Student: The target is a thioredoxin from Bacteroidota, with this sequence: MHTSEQADQKLQAILQGSTPVLLDFSAEWCGPCKQLAPILKDVKAKTGDKVRILKIDVDKNPKLSQEWQISGVPTLMLFKEGKLLWRQSGVMPAHQLLQVLQQHVG

The starting binder is a nanobody: QLQLVESGGGLVQAGGSLRLSCTASGSMDHMGWFRQGPGKEREFVALIDWSDGSTYYADSVKGRFTISRDNAKNTLYLQMNSLKSEDTAVYYCAAIRSIPDVAIRVWGKGTRVTVSS

A model of the two together, with the target as the first chain:
Amino acid sequence: MHTSEQADQKLQAILQGSTPVLLDFSAEWCGPCKQLAPILKDVKAKTGDKVRILKIDVDKNPKLSQEWQISGVPTLMLFKEGKLLWRQSGVMPAHQLLQVLQQHVG
Amino acid sequence: QLQLVESGGGLVQAGGSLRLSCTASGSMDHMGWFRQGPGKEREFVALIDWSDGSTYYADSVKGRFTISRDNAKNTLYLQMNSLKSEDTAVYYCAAIRSIPDVAIRVWGKGTRVTVSS
Repeated sequence: MHTSEQADQKLQAILQGSTPVLLDFSAEWCGPCKQLAPILKDVKAKTGDKVRILKIDVDKNPKLSQEWQISGVPTLMLFKEGKLLWRQSGVMPAHQLLQVLQQHVG
Repeated sequence: QLQLVESGGGLVQAGGSLRLSCTASGSMDHMGWFRQGPGKEREFVALIDWSDGSTYYADSVKGRFTISRDNAKNTLYLQMNSLKSEDTAVYYCAAIRSIPDVAIRVWGKGTRVTVSS
């Protein structure tokens, strides 16, 4: 069984790329994650190809979740060229998230 | 501080049944069961909404496992029927508390279930 090592390699390649990546750590049991989903859809519509948004299920990626100390969901993490720029747990409004994205990645 | 104590694990023959229990020391919004088989990642088994009793199951256990609760005893149960060797795992009780805008999960120490053929 090699899926977690292969997934880790693919994620690292994505995080090292030139396009900023917003990771959305979530879980099926997470009520607040359902509130964030439409917010992220709105943010994606407004940012287009400028930001890549990836959903990470903490139960399907337990080693990654432990490594990055994901204790609550949703947790958002913003990367650019392999560097963690910003991290926050909890639902937030789209306009606030767009301000964060503008501040860090223009 | 929320604490979870599981019990009821053991050795059982394939086709048999076993009932797991988990007692919580505080309040929560959901409780559920996860399991980790030999050499495998921890996976979802079942969840119950503590307020309205709604239940959710992994496809692999639907029709064989039943999650239930006793609110008076603050206790979660998992009735496991028609057990298969693939159900062999350490079973973990989990409790979920929702703080505004975030959900936090607390784990028990686990109880071992071994299904022999």

Numbering each chain sequentially, rather than by an antibody scheme, how does the binder sit?

Tutor: The structures and binding effects here are all predictions, so experiments might disagree. The binder's Leu47, Ile96, Ala103 and Arg105 gather around target Trp29, and Arg105 forms a salt bridge with target Asp59. Binder residues 101 to 103 run along target loops, making backbone hydrogen bonds to target Val73 and Val91. Binder Glu41 rests against target Pro62. Each trial alters the incumbent, the best binder so far.

Student: Do D101L and R105I together damage the interface?

Tutor: Yes, binding likely suffers. Asp101 lies against target Gly90 and Val91, while Arg105 meets target Trp29 and Asp59. The variant has no reliable pose. Isoleucine cannot form the salt bridge, though either substitution could be responsible.

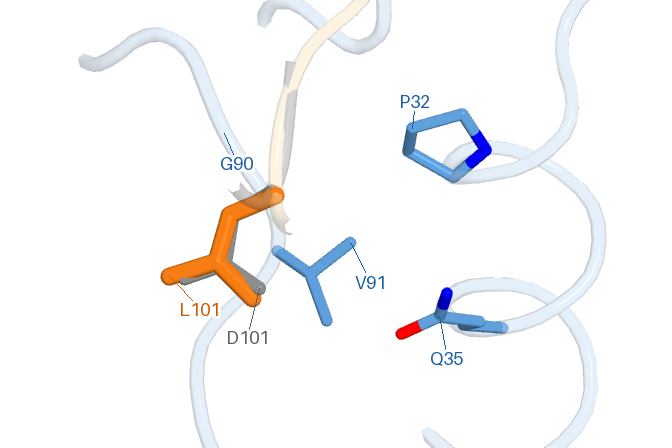
D101L near target Gly90 and Val91, with the old side chain gray, the new one orange and target residues blue. Only one of the repeated predictions is pictured each time, with dashes for its possible hydrogen bonds; the text follows the consensus of the predictions, so the two can differ.

Student: Is the D101W, A103R variant a stronger binder?

Tutor: No, it is predicted to be far weaker. Ala103 nestles against target Trp29, Cys30 and Pro32, and Asp101 against target Val91. Both replacements are much larger, so crowding may explain why no convincing pose emerges.

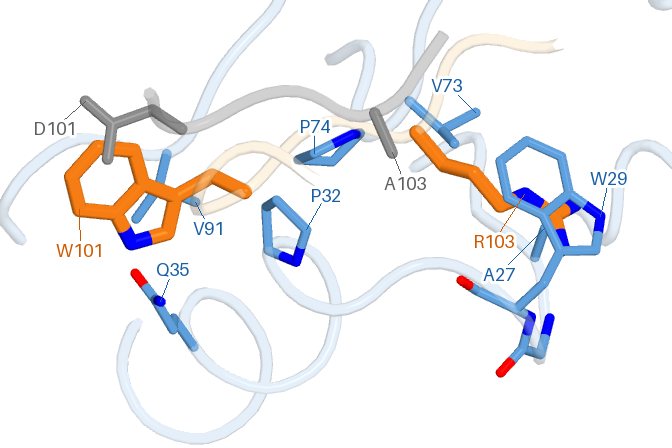
D101W and A103R laid onto the incumbent's pose, near target Trp29, Pro32 and Val91.

Student: Would S98A with A103L hurt how the binder sticks?

Tutor: Yes, it's predicted to hurt badly. Ser98 only grazes target Pro32, whereas Ala103 sits snugly and hydrogen-bonds to target Val73. The variant cannot be placed reliably, and I suspect leucine's bulk.

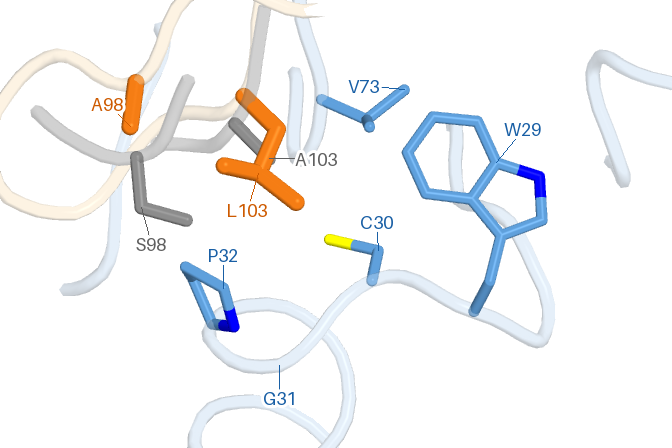
S98A and A103L beside target Trp29, Cys30 and Pro32.

Student: Suppose D101N and V102I are introduced. What happens to binding?

Tutor: It likely improves, and this becomes the incumbent. Asn101 drops a negative charge and the contact with target Gly90, but keeps the backbone bond to target Val91. Ile102, one carbon larger, retains target Gly72 and Val73 and also reaches Ser89 on a target strand. Either change could supply the gain.

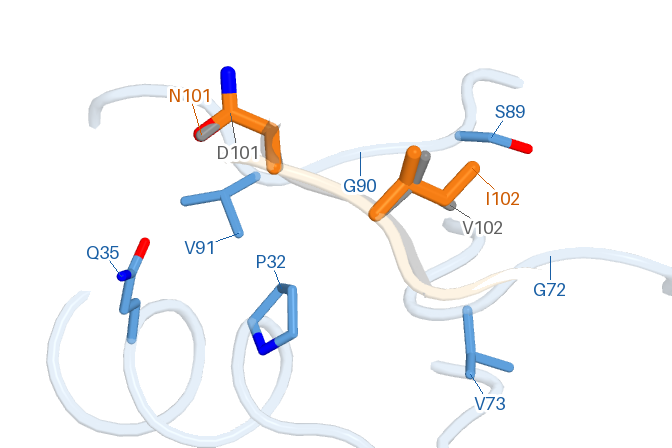
D101N and V102I near target Val73, Ser89 and Val91.

Student: Is I102L harmful or helpful?

Tutor: Neither, by prediction. Leucine keeps isoleucine's contacts and adds target Gly90 without evident benefit, so Ile102 stays.

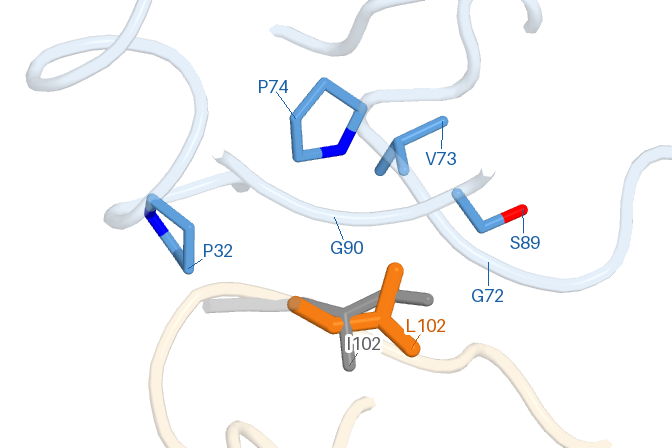
I102L among target Gly72, Val73, Ser89 and Gly90.

Student: Does I102Q damage the interface?

Tutor: No, binding likely holds, though Ile102 is kept. Polar glutamine only brushes target Gly72, Val73, Ser89 and their neighbors, which suggests that close hydrophobic packing is dispensable here.

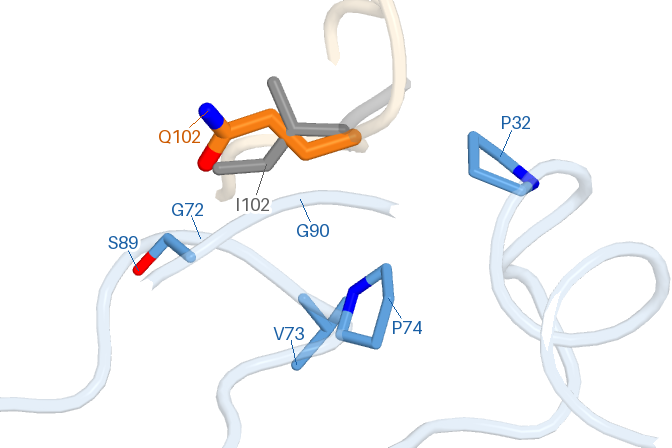
I102Q near target Gly72, Val73 and Ser89.

Student: Is the I104S variant stronger?

Tutor: No, it is modelled as weaker. Both residues merely skim target Ser71 and Gly72, but binder Arg105 loses a backbone hydrogen bond that the incumbent makes to target Ser71. Branched isoleucine may hold the backbone in shape for that bond.

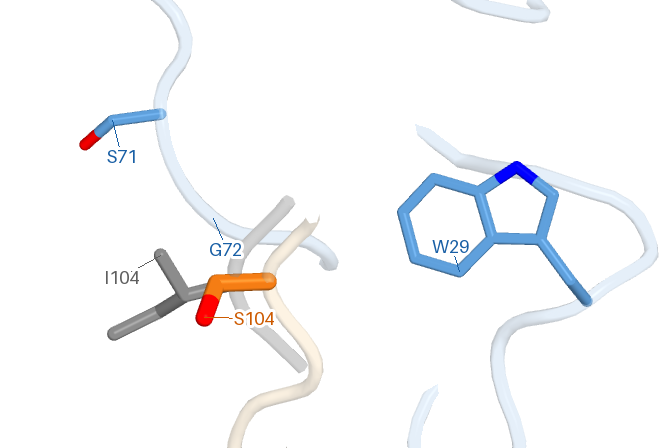
I104S beside target Trp29, Ser71 and Gly72.

Student: Would A103V hurt?

Tutor: Yes, it's predicted to hurt greatly, leaving no dependable pose. Alanine's methyl fits against target Trp29 and Cys30 while its backbone bonds to target Val73. So close an approach probably leaves no room for two more methyls.

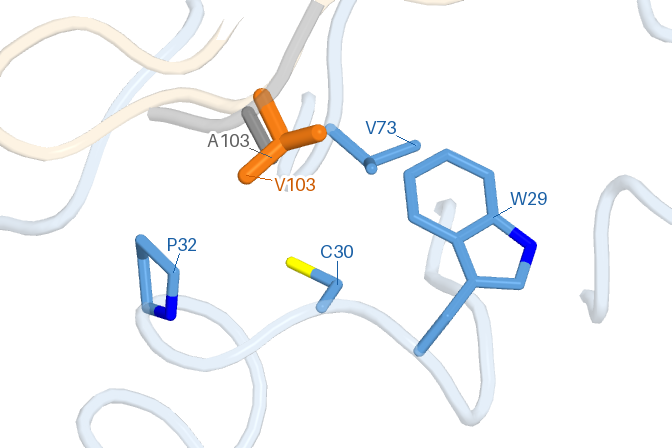
A103V beside target Trp29, Cys30 and Val73.

Student: What happens if I99L is introduced?

Tutor: Binding likely improves, and Leu99 joins the incumbent. Either residue only grazes target Pro32, but neighboring binder Pro100 gains a hydrogen bond from its backbone to Gln35 on a target helix. Moving the side-chain branch outward may let the loop settle differently.

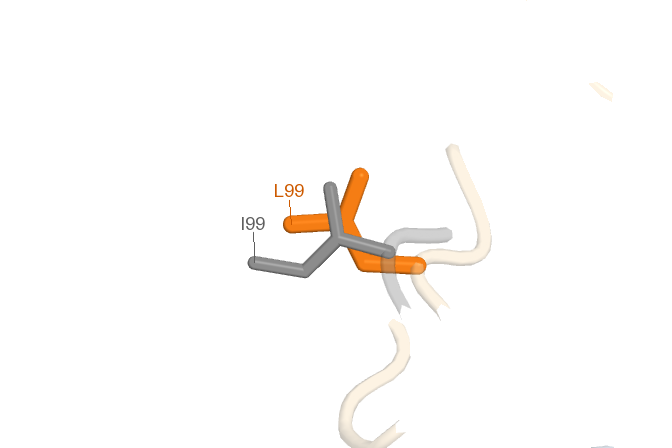
I99L, with no target residue near enough to draw.

Student: Is I102V with R105L harmful or helpful?

Tutor: Very harmful, the predictions say, and the pose becomes uncertain. Valine shortens the side chain facing target Gly72, Ser89 and Gly90, but the starting design accommodates it. Losing Arg105's salt bridge to target Asp59 seems the likelier cause.

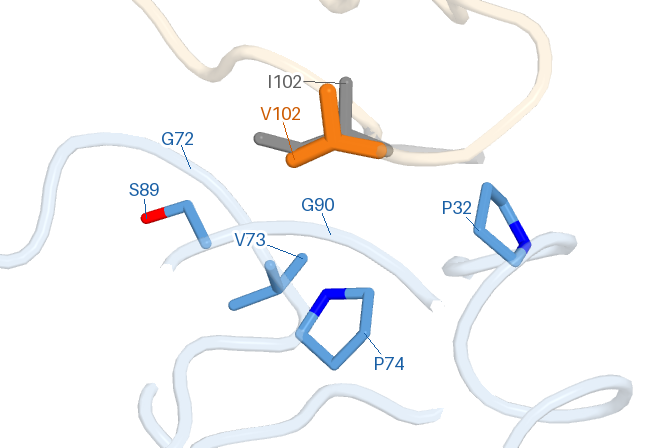
I102V near target Gly72, Ser89 and Gly90.

Student: Does R105H alone damage the interface?

Tutor: Yes, binding likely suffers severely, with no trustworthy pose. Arginine can lie along target Trp29 while pairing its charge with target Asp59. Histidine, shorter and mostly neutral, probably cannot do both.

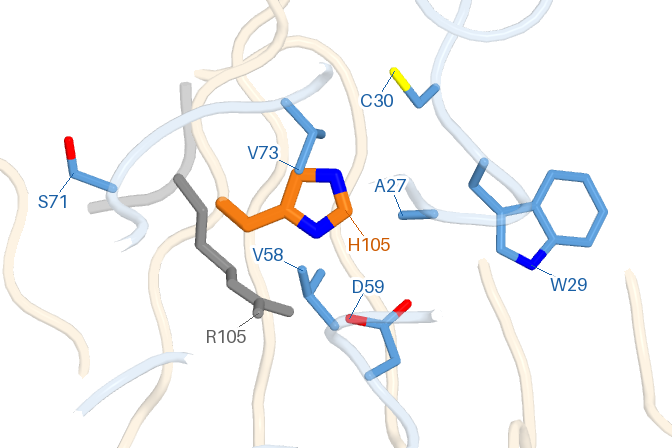
R105H near target Trp29, Asp59 and Ser71.

Student: Is the I96N, N101L variant stronger?

Tutor: No, it is expected to be much weaker. Residue 96 still meets target Trp29, and residue 101 still touches and bonds to target Val91, so the contacts don't explain it. A polar amide may suit the tryptophan ring poorly, but Leu101 could also contribute.

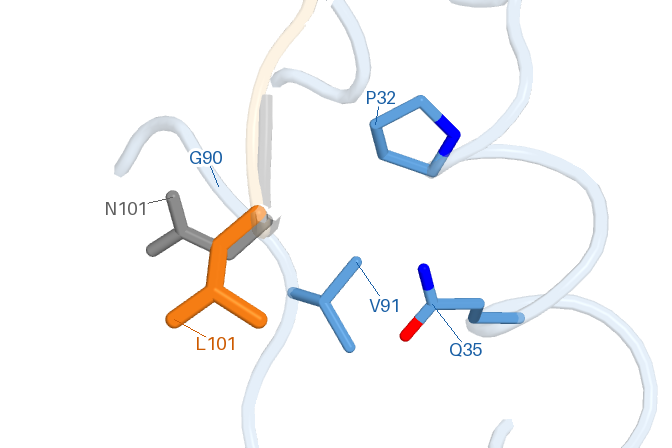
N101L near target Gly90 and Val91.

Student: Would A103L hurt on its own?

Tutor: Yes, it's predicted to hurt badly. Alanine's fit against target Trp29 and Cys30 gives way to an unresolved pose, even with Ser98 intact. As with valine, crowding is the natural reading.

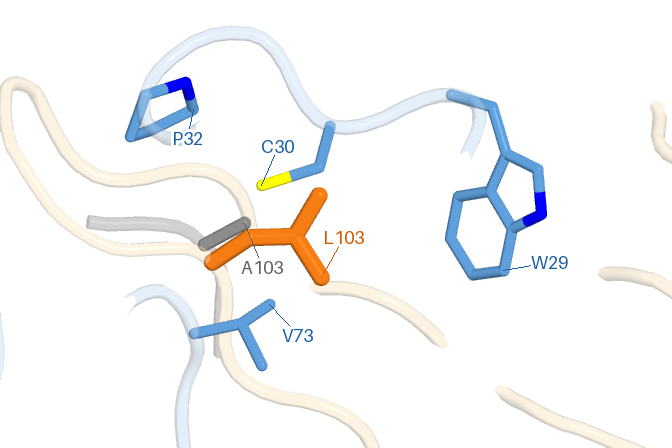
A103L beside target Trp29, Cys30 and Val73.

Student: Suppose I104E and R105P go in. What happens?

Tutor: Binding probably weakens sharply, and no clear pose remains. Proline has neither the charge for target Asp59 nor a backbone NH, which may matter beside target Ser71. Glutamate adds a negative charge where Ile104 skims the same target loop. Their effects can't be separated.

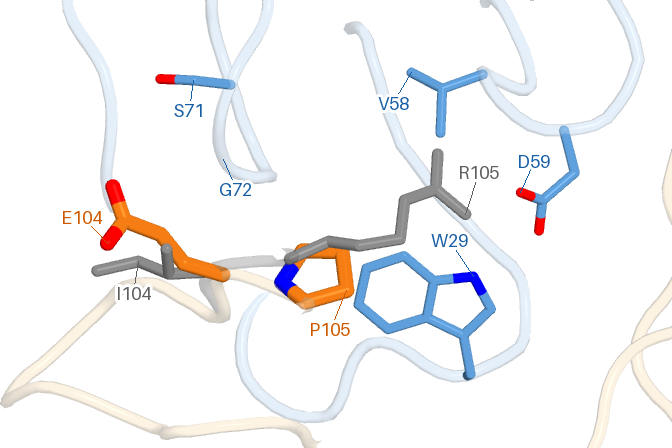
I104E and R105P near target Trp29, Asp59 and Ser71.

Student: Is L99I with N101R harmful or helpful?

Tutor: Harmful, as modelled. Arg101 keeps the bond to target Val91 and touches target Gly90, which Ile102 now leaves. Pro100 loses its bond to target Gln35, consistent with undoing I99L, though arginine may share the blame.

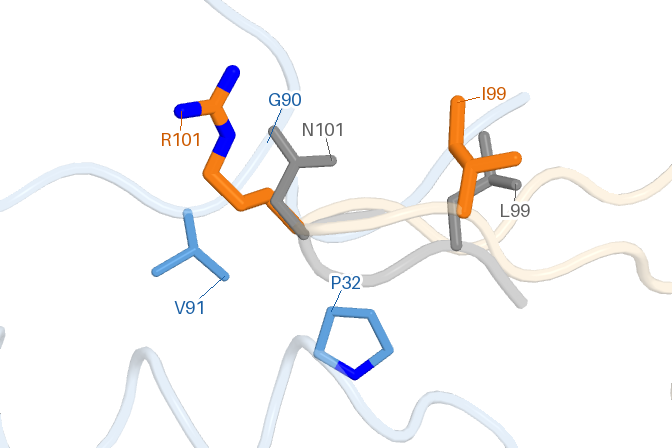
L99I and N101R near target Pro32, Gly90 and Val91.

Student: Do H30Y and I96L damage the interface?

Tutor: Yes, binding likely suffers greatly. Binder His30 has no lasting target contact, while Ile96 leans on target Trp29. Leucine's different branching might spoil that fit, but without a credible pose, tyrosine can't be cleared.

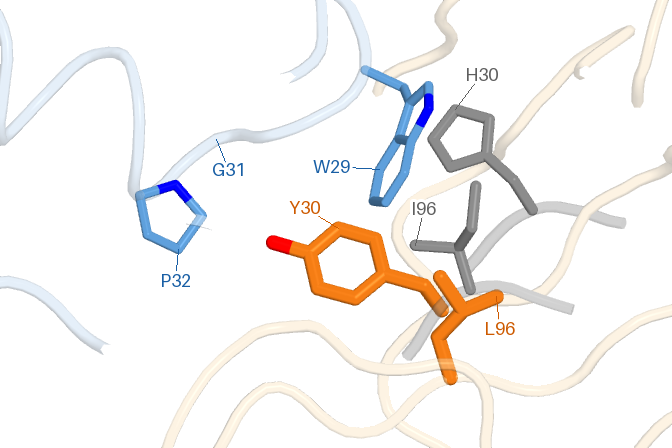
H30Y and I96L near target Trp29, Gly31 and Pro32.

Student: Is the I102Y variant stronger?

Tutor: No, it is computed to be far weaker, with no settled pose. The space beside target Gly72, Ser89 and Gly90 accepts isoleucine, leucine or glutamine, but a large, rigid ring probably overfills it.

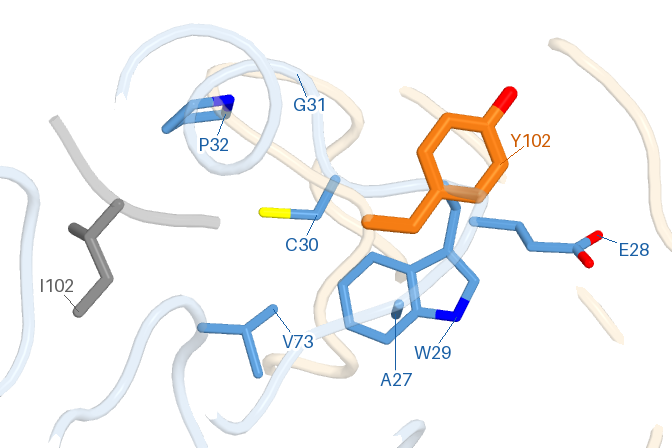
I102Y laid onto the incumbent's pose, near target Trp29, Pro32 and Val73.

Student: Would I96V with P100G hurt?

Tutor: Yes, it's predicted to hurt a great deal. Val96 still touches target Trp29, but the bonds from residue 100 to target Gln35 and from Arg105 to target Ser71 disappear. New contacts, including an Asn101 hydrogen bond to target Val91, don't compensate. Glycine may loosen the loop, or valine may cover the tryptophan less well.

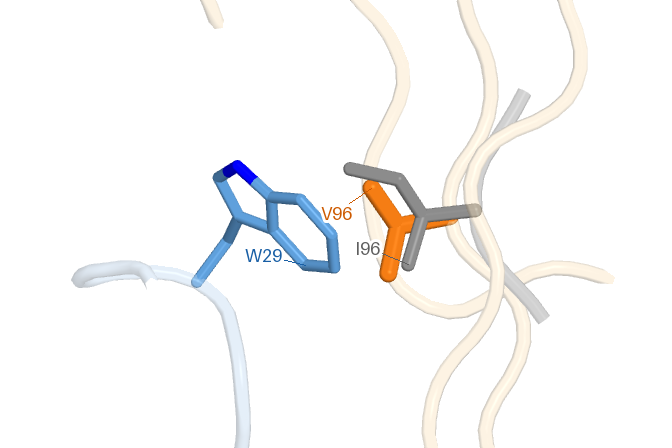
I96V beside target Trp29.

Student: Suppose H30W and D49R are introduced. What happens?

Tutor: Binding likely improves, giving a new incumbent. Binder Trp30 reaches target Trp29, where histidine has no steady contact. Neither Asp49 nor Arg49 holds a target contact. The added aromatic packing is a plausible cause, but the charge reversal may also matter.

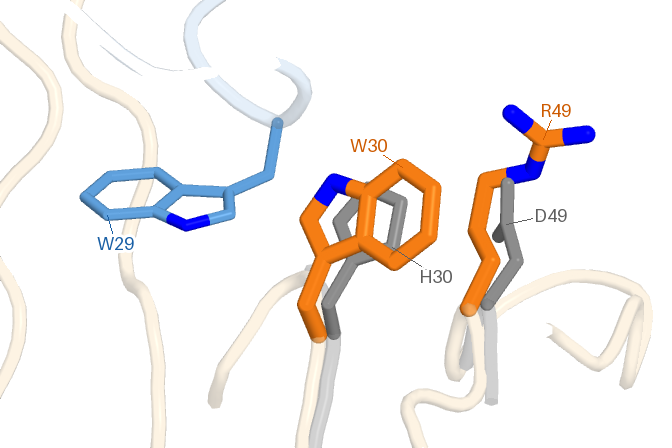
H30W and D49R with target Trp29.

Student: Which design ranks best overall?

Tutor: That one, with H30W, D49R, I99L, D101N and V102I. It has a confidently modelled interface and is predicted to bind far better than the start.

Its sequence is: QLQLVESGGGLVQAGGSLRLSCTASGSMDWMGWFRQGPGKEREFVALIRWSDGSTYYADSVKGRFTISRDNAKNTLYLQMNSLKSEDTAVYYCAAIRSLPNIAIRVWGKGTRVTVSS

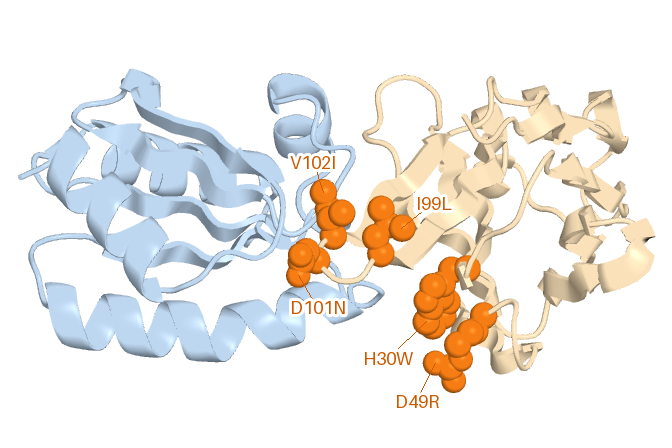
The final complex, with the target pale blue, the binder pale orange and side chains that differ from the start as orange spheres.

Student: What does this target want from a binder?

Tutor: The predictions favor surrounding target Trp29 with nonpolar surface, here from binder Trp30, Leu47, Ile96 and Ala103. The clearest preferences are tiny alanine at 103, where the backbone bonds to target Val73, and long, positive arginine at 105 for target Asp59. Position 102 suits a medium-sized side chain. Asparagine serves at 101, bonding through its backbone to target Val91, though it is never varied alone. Leu99, Pro100 and Ile104 appear to support hydrogen bonds to target Gln35 and Ser71.

The predictions argue against enlarging 103, replacing Arg105, or placing tyrosine at 102 or serine at 104. Changing Ile96 or Pro100 also looks risky, although that evidence comes only from paired substitutions.